# Reading a Nanobody Interface, One Mutation at a Time

The target is a DUF493 domain-containing protein from Gammaproteobacteria, and the binder is a nanobody, a single antibody domain that reaches its target mainly through three loops, CDR1, CDR2 and CDR3. Every structure and every outcome here is computed; nobody has measured any binding.

Target sequence: MCAQEKPIIKFPCDYPIKVIGDATPEFSEHVESVMNRQVGVRKYRKLSEKLSKNNTWVASTFIIKATSEEQVMTLSNCLKDDKCVKMVI

Starting binder sequence: QVQLVESGGGLVQPGGSLRLSCVASGFTDNGYSVNWFRQAPGKEREFVAGVTGDGSRKYYADSVKGRFTVSRDDAKNTVYLQMNSLKPEDTGVYYCKRPDDEEGGSLWGQGTQVTVSS

In silico complex, binder last:
């Protein structure tokens, strides 16, 4: 059995990303602004959204048309750069 | 370059209704939340209601739940605030707000006065 090379993500591709944070208008504004600026309004869509019990937290799942690993890393960092965002997966 | 203009304010008796409009000009992109705030004299500006860019979520302050409804009509670049069962406590200047693409800040309208007089 030959040694296997690790797979490399090839760009461009459809890339899922989940953003979890406060269920507030500030969270929605922040996520929209980052996604629109870093990805583009027509290059992503929301696949689903789930609320916690008591509606205090929200998890929004997006699919983006990602062009590079750098774009995905920058997007994740920009999303995290507000206290309203708890996690980016 | 994007400007927000509120309209529809006025004087109304308690229990009455008003419909506010927030019209965006000079901008065609519909991917942004629009949030309504109000400010009474001597008080801090407070959140009232908002709708997300894709329309999928609406938010309401507890003080207005069940009385106010926010909606958007993207074909007209307009967000509405329907205000029913108005109370004197609803008196104030109502502003719409949207994120500003160029600066990472906020774009505010100049406001429309709502007066609920007993």
């Amino acid at each position: 059995m030959c040694a296997q090379e690790k797979p490399i993500i090839k760009f461009p591709c459809d890339y899922p990303i989940k953003v979890i944070g406060d269920a507030t208008p500030e969270f929605s504004e922040h996520v929209e602004s980052v996604m629109n600026r870093q990805v583009g309004v027509r290059k992503y869509r929301k696949l689903s959204e789930k609320l916690s019990k008591n509606n205090t937290w929200v998890a929004s799942t997006f699919i983006i048309k990602a062009t590079s690993e750098e774009q995905v890393m920058t997007l994740s960092n920009c999303l995290k750069d507000d206290k309203c965002v708890k996690m980016v997966i | 370059q994007v400007q927000l203009v509120e309209s529809g304010g006025g004087l109304v008796q308690p229990g009455g209704s008003l419909r506010l409009s927030c019209v965006a000009s000079g901008f065609t992109d519909n991917g942004y939340s629009v949030n309504w705030f109000r400010q009474a004299p001597g008080k801090e500006r407070e959140f009232v209601a908002g709708v997300t860019g894709d329309g999928s979520r609406k938010y309401y302050a507890d003080s207005v739940k069940g009385r106010f409804t926010v909606s958007r009509d993207d074909a007209k670049n307009t967000v509405y605030l329907q205000m029913n069962s108005l109370k004197p406590e609803d008196t104030g200047v109502y502003y719409c707000k949207r994120p500003d693409d160029e600066e990472g800040g906020s774009l505010w309208g100049q406001g429309t006065q709502v007066t609920v007089s007993s």

Residue numbers simply count along each chain as shown, not by an antibody numbering scheme.

How does the starting design sit? It is modelled across two neighbouring surfaces of the target: helical residues from Pro25 to Arg37, rich in glutamate, and strand residues from Lys46 to Leu51. CDR1 lies along the helical side. There the binder's Asn35 hydrogen-bonds to the target's Glu29, its Ser33 to Glu32, and the backbone of its Gly31 to Asn36. CDR2 spans both surfaces: the binder's Tyr59 rests on Ala23, Thr24 and Pro25, while its Asp54 and Arg57 form salt bridges with Lys46 and Glu49. CDR3 adds Lys97, paired with Glu29, and Pro99, which lies against the same glutamate. From the framework, the binder's Phe47 covers Pro25.

Each mutant below changes the best design so far, and is compared with it.

## 1. N35Y

Asn35 sits in CDR1, where its side chain hydrogen-bonds to the target's Glu29. What happens if this small polar residue becomes a large aromatic one that still carries a hydroxyl?

Result: the mutant is expected to be a far weaker binder, and the starting design stays the best design so far. The prediction finds no placement for it that can be trusted, so there are no new contacts to read. A likely reason is size: tyrosine needs much more room than asparagine.

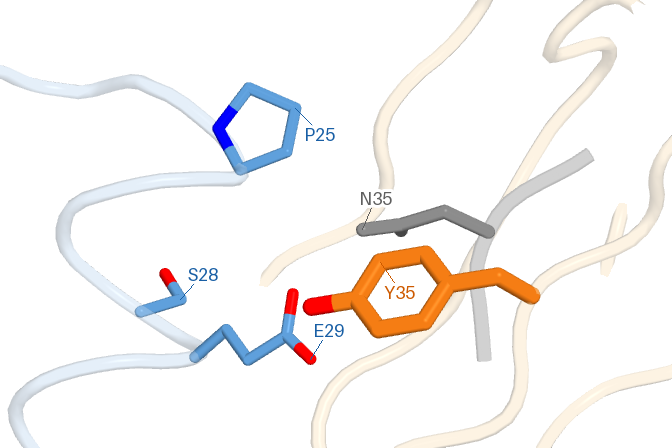
Close-up of N35Y near the target's Pro25, Ser28 and Glu29, with the old side chain gray, the new one orange and the target's residues blue. In every panel, a dashed line is a polar contact in that particular model; a bond that most other predictions lack is treated as absent in the text.

## 2. G104Y

Gly104 lies in CDR3 and has no steady contact with the target. Could a tyrosine here, with its broad ring, reach across and make one?

Result: this mutant scores far below the best design so far, which is kept. The model gives no dependable pose, so no contact can be credited to the tyrosine. Glycine is the smallest and most flexible residue, and the loop may depend on that, though the contacts themselves don't explain the drop.

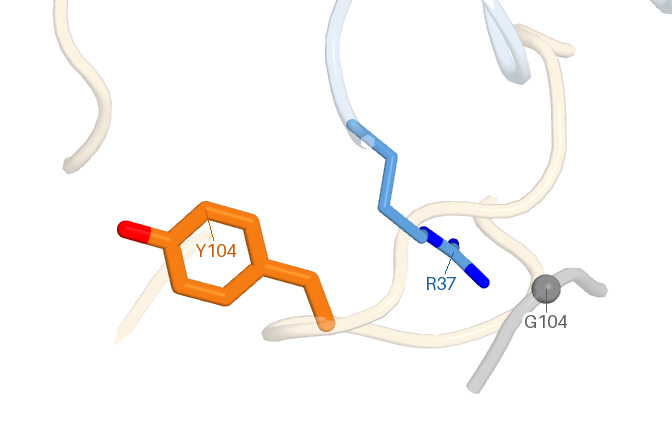
Close-up of G104Y near the target's Arg37, with the mutant laid onto the earlier design's pose.

## 3. R57N/D100L

Two mutations come together here. In CDR2, Arg57 lies over the target's Glu49 and Leu51 and forms a salt bridge with Glu49; it becomes the shorter, uncharged asparagine. In CDR3, Asp100, which has no steady target contact, becomes leucine. Does the interface survive the exchange?

Result: the double mutant is expected to be a far weaker binder, so neither mutation is carried forward. No reliable pose emerges. Losing the positive charge opposite Glu49 is a plausible contributor, but the two mutations are never separated, so the blame can't be assigned.

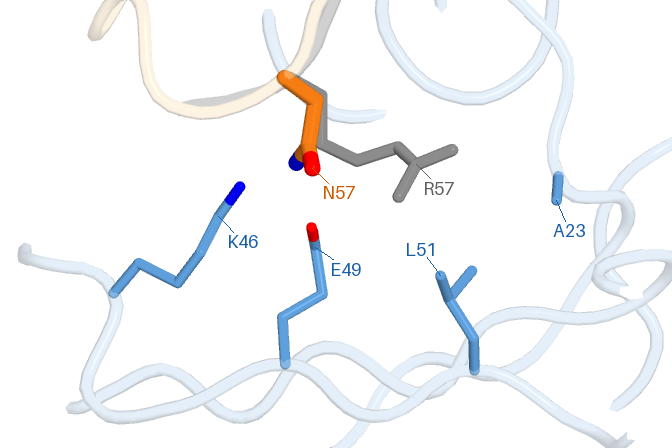
Close-up of R57N near the target's Ala23, Lys46, Glu49 and Leu51, with the mutant laid onto the earlier design's pose.

## 4. Y32I/G104K

Tyr32, in CDR1, lies against the target's Asn36. It becomes isoleucine, greasy but not aromatic, while Gly104 in CDR3, which has no steady contact, becomes lysine. Can a different hydrophobic side chain do the tyrosine's work, and can a positive charge help nearby?

Result: the pair scores far below the best design so far, which is unchanged. Again the model commits to no believable arrangement. Isoleucine lacks the ring and the hydroxyl that tyrosine offers to a polar neighbour, which may matter, but the lysine could equally be at fault.

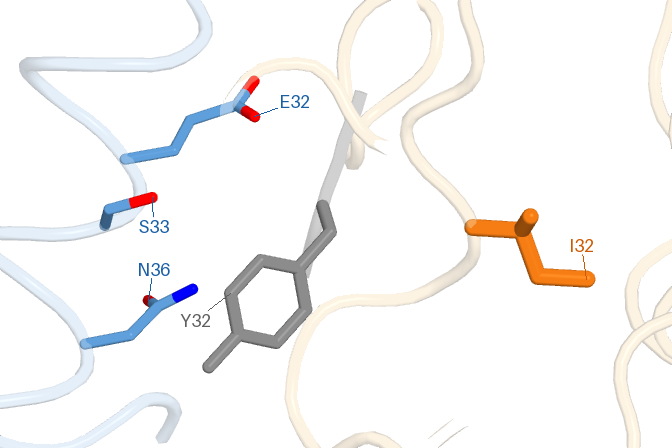
Close-up of Y32I near the target's Glu32, Ser33 and Asn36, with the mutant laid onto the earlier design's pose.

## 5. Y32H

Now Tyr32 changes alone. Its ring lies on the target's Asn36, and histidine keeps a ring, though a smaller and more polar one. Is a ring of any kind enough?

Result: not by this prediction. The mutant is expected to be a weaker binder, plainly though not drastically, and the tyrosine is retained. His32 only grazes the target's Glu32 and Asn36. Elsewhere, the binder's Asp29 gains a salt bridge with the target's Arg42, yet the total still falls. The smaller ring probably covers less of the helix.

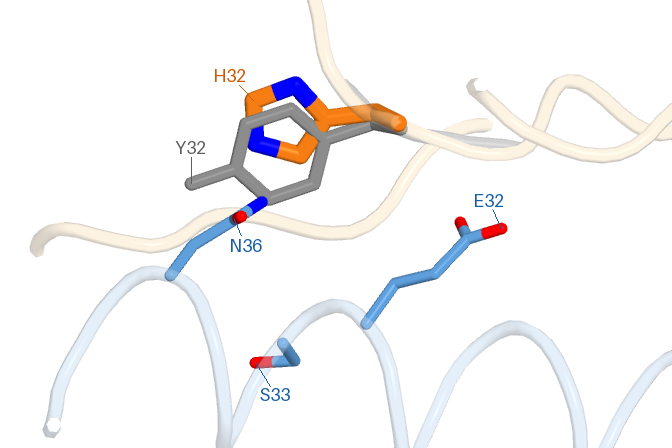
Close-up of Y32H near the target's Glu32, Ser33 and Asn36.

## 6. Y59T

Tyr59 is one of the busiest residues in CDR2. It lies over the target's Ala23, Thr24 and Pro25, and its side chain hydrogen-bonds to the backbone of Thr24 and to Ser28. Threonine is far smaller. How much does the design lose?

Result: remarkably little, as the mutant scores level with the best design so far. It brings no gain, so Tyr59 stays. Thr59 keeps only its contact with Pro25, and both hydrogen bonds disappear. The contact list would suggest a larger cost, and nothing in it explains why none appears.

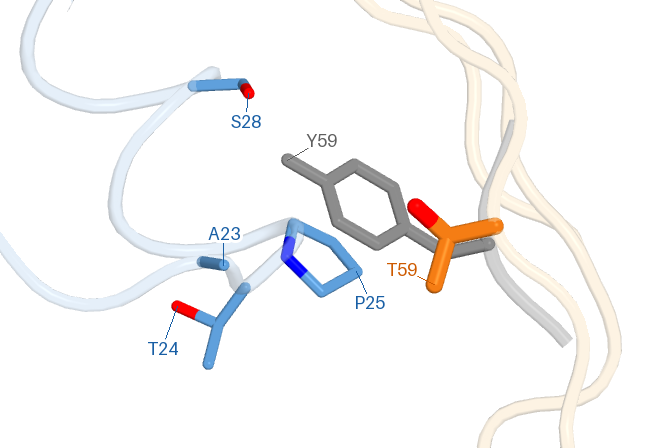
Close-up of Y59T near the target's Ala23, Thr24, Pro25 and Ser28.

## 7. S33R

Ser33, in CDR1, hydrogen-bonds to the target's Glu32 through both its backbone and its side chain. Arginine would bring a positive charge towards a negative one. Is the attraction worth the extra length?

Result: the mutant is expected to be a far weaker binder, and the serine is kept. No credible pose is found, so the hoped-for charge pairing can't be seen. Arginine is much larger than serine, and a lack of space is the simplest inference.

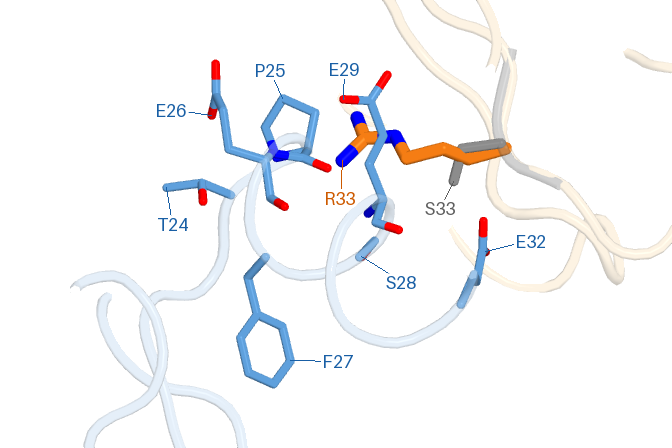
Close-up of S33R near the target's Thr24, Pro25, Glu26, Phe27, Ser28, Glu29 and Glu32, with the mutant laid onto the earlier design's pose.

## 8. P99Q

Pro99 sits in CDR3, resting against the target's Glu29. Glutamine is longer, polar and uncharged, and could in principle hydrogen-bond. Does it suit a glutamate better than proline does?

Result: this mutant scores far below the best design so far, and Pro99 remains. The model offers no pose worth interpreting. Proline also stiffens a chain in a way glutamine can't, so the loop's shape may suffer, but the contacts don't settle the matter.

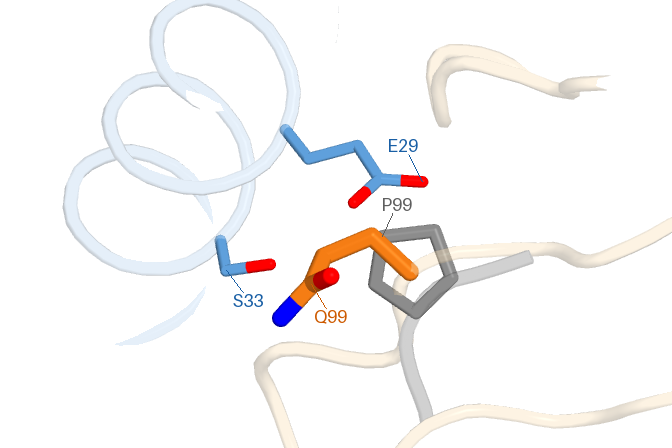
Close-up of P99Q near the target's Glu29 and Ser33, with the mutant laid onto the earlier design's pose.

## 9. D54W

In CDR2, Asp54 forms a salt bridge with the target's Lys46. Tryptophan gives up the charge and offers a large aromatic surface instead. Which does this spot prefer?

Result: the charge, it seems. The mutant is expected to be a far weaker binder, and Asp54 stays. Trp54 makes only light contact with the target's Val41 and Tyr44. Around it, the binder's Thr52 now rests on Ser28, while Tyr59 loses its hydrogen bond to that same serine. Losing the negative charge opposite a lysine is the likeliest reason.

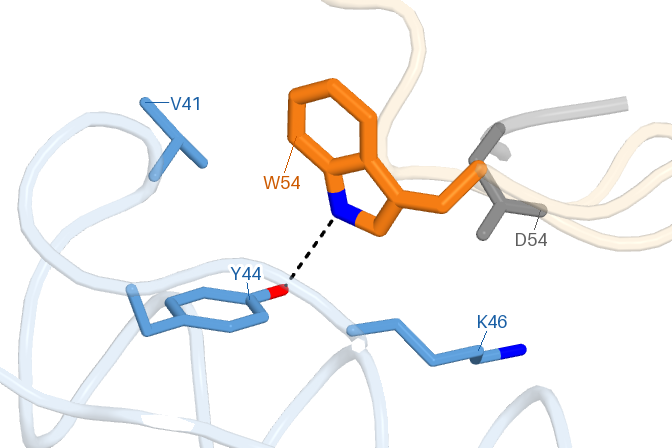
Close-up of D54W near the target's Val41, Tyr44 and Lys46.

## 10. G31A/D101E

Two small mutations arrive together. Gly31, in CDR1, hydrogen-bonds through its backbone to the target's Asn36, and it becomes alanine. Asp101, in CDR3, only grazes the target's Arg37, and it becomes glutamate, which has the same charge and one more carbon. Can such modest changes matter?

Result: they can. The double mutant is expected to be a stronger binder and becomes the best design so far, so both mutations are carried forward. Ala31 keeps the backbone hydrogen bond and adds contact with the target's Val41, while Glu101 touches Arg37 as lightly as before. A small greasy methyl beside a valine is a sensible match, but the pair was tried only as a pair.

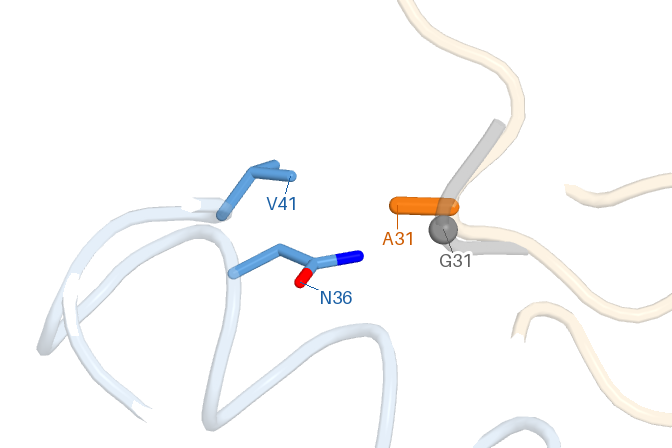
Close-up of G31A near the target's Asn36 and Val41.

## 11. T52Y

Thr52, in CDR2, brushes the target's Ser28 and Glu32. Would a tyrosine turn that light touch into a firm one?

Result: the mutant scores far below the best design so far, and the threonine is kept. The predicted pose is too uncertain to show any contact. The residue sits close to the target already, so the bulk of a tyrosine probably has nowhere to go.

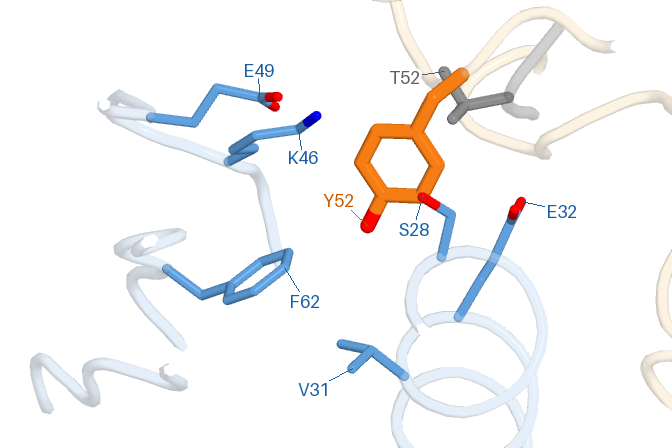
Close-up of T52Y near the target's Ser28, Val31, Glu32, Lys46, Glu49 and Phe62.

## 12. T52S

The same position can be tested in the other direction. Serine keeps threonine's hydroxyl but drops its methyl group. Does Thr52, which only brushes Ser28 and Glu32, need that methyl?

Result: apparently it helps. The mutant is expected to be a weaker binder, by a plain margin, so Thr52 stays. Ser52 brushes the same two target residues, so the contacts don't account for the loss. The missing methyl is the only chemical difference, and how it matters remains open.

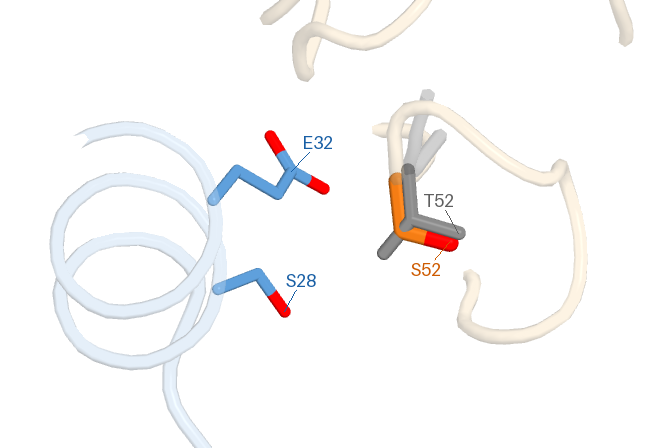
Close-up of T52S near the target's Ser28 and Glu32.

## 13. Y59F

Back to Tyr59, with its contacts on the target's Ala23, Thr24 and Pro25 and its hydrogen bonds to Ser28 and the backbone of Thr24. Phenylalanine keeps the ring and removes only the hydroxyl. What is that hydroxyl worth?

Result: little, as far as the prediction can tell. The mutant scores about even with the best design so far, and Tyr59 is retained. Phe59 still covers Thr24 and Pro25, but the hydrogen bonds are gone, and the binder's Arg57 also loses its salt bridge with Glu49. Like the threonine before it, this mutant suggests that the position is tolerant.

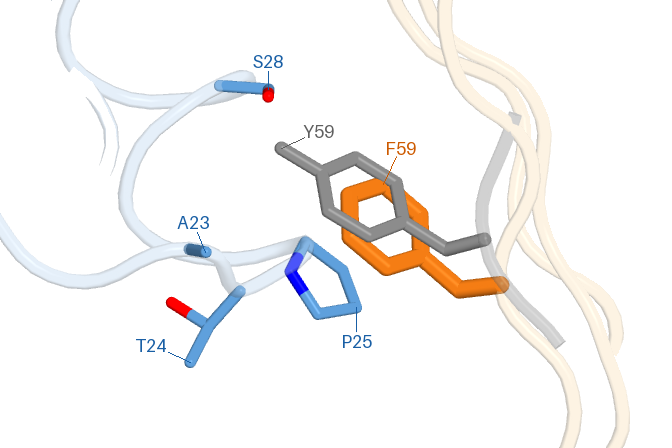
Close-up of Y59F near the target's Ala23, Thr24, Pro25 and Ser28.

## 14. E101G

Glu101, in CDR3, came in with G31A and barely reaches the target's Arg37. Glycine removes its side chain altogether. Is the glutamate earning its place?

Result: there is no clear sign of it. The mutant comes out on a par with the best design so far, and Glu101 is kept. Gly101 also lies just within reach of Arg37. With so slight a contact to begin with, there is probably little to lose.

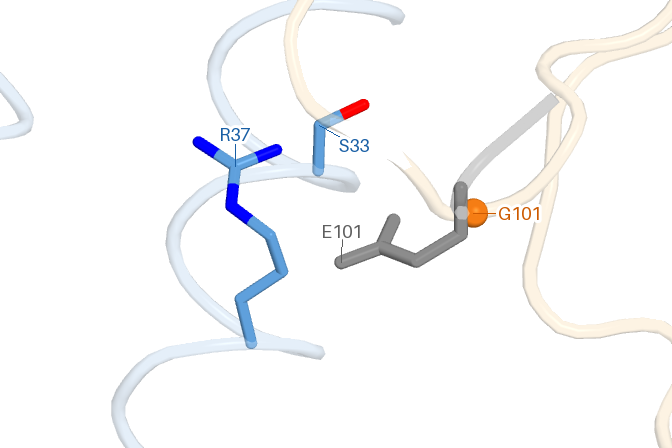
Close-up of E101G near the target's Ser33 and Arg37.

## 15. E101Y

If the side chain at 101 does little, perhaps a larger one can do more. Glu101 only skims the target's Arg37; what does a tyrosine find there?

Result: it finds new partners, yet the mutant is expected to be a weaker binder, and Glu101 remains. Tyr101 lies against the target's Ser33 and Asn36, a fuller contact than the glutamate had. More contact does not mean a better design, and the contacts shown don't reveal what the tyrosine costs.

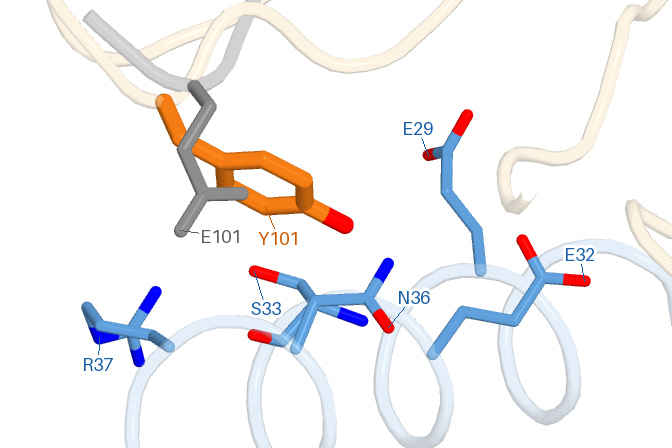
Close-up of E101Y near the target's Glu29, Glu32, Ser33, Asn36 and Arg37.

## 16. N35D

Asn35 of CDR1, with its hydrogen bond to the target's Glu29, returns. Aspartate is almost the same size and shape but carries a negative charge. Is shape enough?

Result: the mutant scores far below the best design so far, and the asparagine stays. No firm pose is predicted. Size can hardly be the problem this time. The likely one is charge, since aspartate would place a negative group beside a glutamate.

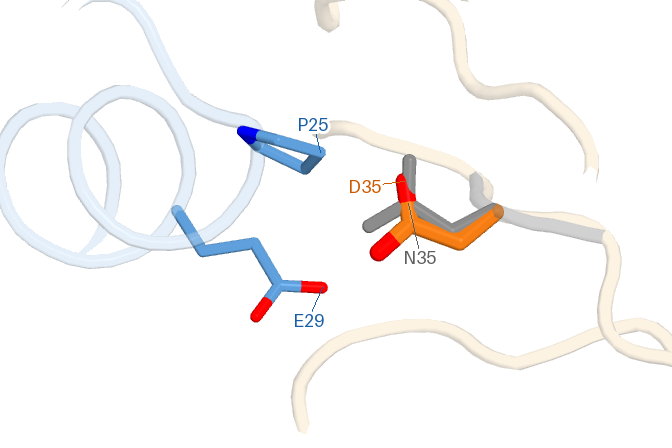
Close-up of N35D near the target's Pro25 and Glu29, with the mutant laid onto the earlier design's pose.

## 17. S56W

Ser56, in CDR2, makes a single hydrogen bond to the target's Lys46. Tryptophan exchanges that for the largest aromatic surface available. Is it a good trade over a strand?

Result: here it is. The mutant is expected to be a stronger binder and becomes the best design so far, so Trp56 is carried forward. Its side chain spreads over the target's Lys46, Ser48 and Glu49. A broad, flat ring system can cover the strand's side chains in a way serine can't, which probably explains the gain.

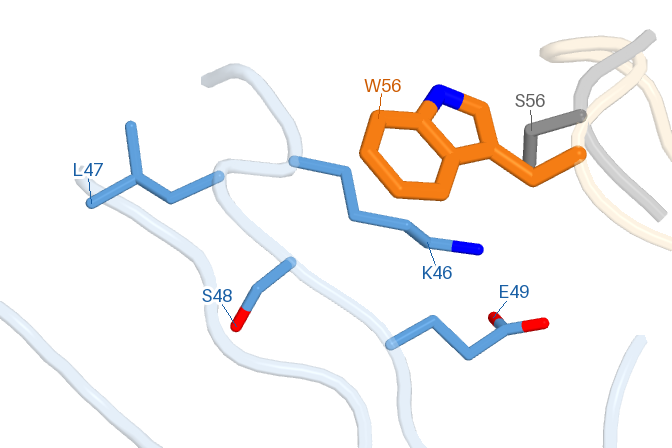
Close-up of S56W near the target's Lys46, Leu47, Ser48 and Glu49.

## 18. W56F

Is it tryptophan that matters at 56, or just an aromatic ring? Trp56 lies over the target's Lys46, Ser48 and Glu49, and phenylalanine offers a smaller ring with no polar group.

Result: the mutant scores far below the best design so far, and Trp56 is kept. Oddly, Phe56 lies over the same three target residues. The list of contacts therefore doesn't explain so large a fall; tryptophan's greater surface may be part of it.

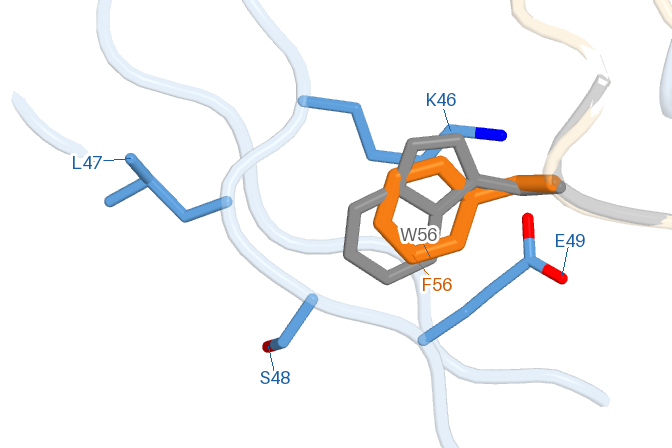
Close-up of W56F near the target's Lys46, Leu47, Ser48 and Glu49.

## 19. P99R

Pro99 in CDR3, by now only lightly touching the target's Glu29, changes once more. Arginine is long and positively charged, with glutamates nearby but also the target's Arg37. Which neighbour counts?

Result: the mutant is expected to be a stronger binder and becomes the best design so far. Arg99 is not seen pairing with a glutamate; the contact noted is its like charge close to Arg37, which should be unfavourable. Elsewhere, the binder's Tyr32 now also lies against Glu32. A positive charge near a glutamate-rich helix may help overall, but the contacts leave the gain largely unexplained.

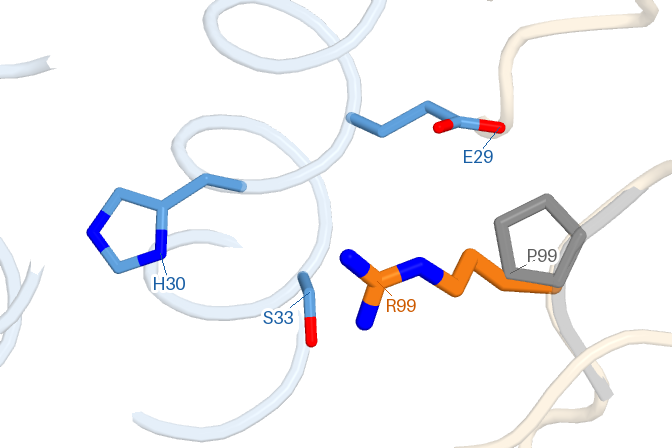
Close-up of P99R near the target's Glu29, His30 and Ser33.

## The final design

The last mutant is the best overall, and is predicted to be a far stronger binder than the starting design. It carries G31A, S56W, P99R and D101E, and its modelled interface is a confident one.

Final binder sequence: QVQLVESGGGLVQPGGSLRLSCVASGFTDNAYSVNWFRQAPGKEREFVAGVTGDGWRKYYADSVKGRFTVSRDDAKNTVYLQMNSLKPEDTGVYYCKRRDEEEGGSLWGQGTQVTVSS

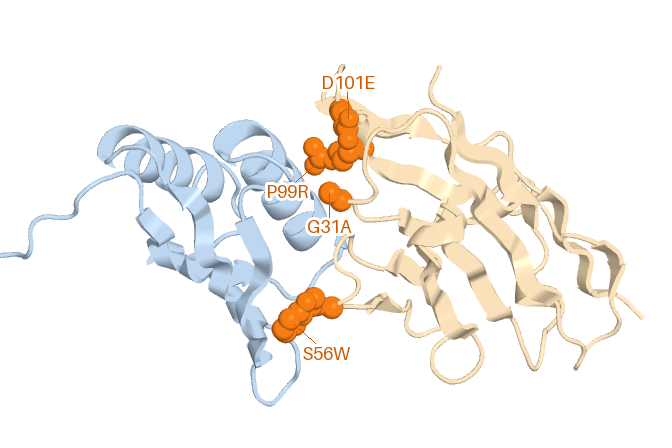
The whole final complex, with the target pale blue, the binder pale orange and the side chains that differ from the start shown as orange spheres.

## What this target wants from a binder

Along the glutamate-rich helix, the predictions favor small, neutral, polar side chains in CDR1. Position 35 wants asparagine facing Glu29: both a bulky tyrosine and a negative aspartate fare far worse. Position 33 wants serine by Glu32, and arginine does badly there. Position 32 favors tyrosine over histidine; isoleucine was tried only alongside another mutation. Alanine at 31 fits beside Val41, but its benefit is not separated from that of D101E.

Over the strands, the predictions favor aspartate at 54, opposite Lys46, and tryptophan at 56, where neither serine nor phenylalanine does as well. Arginine at 57 makes sense opposite Glu49, though its one replacement came with a second mutation. Position 52, between the two surfaces, wants threonine: tyrosine is far worse and serine moderately so. Position 59 is forgiving, since threonine and phenylalanine both match tyrosine.

In CDR3, arginine at 99 is favored over proline, and glutamine fared far worse than proline in the starting design. Position 101 accepts glutamate or glycine but not tyrosine, and tyrosine at 104 is best avoided.

The broader advice is to match charge to charge, to avoid negative groups near the helix's glutamates, and to add bulk only where there is open surface to cover. Contacts are a guide, not a verdict: W56F keeps its contacts and falls far, while Y59T loses most of its own and holds level.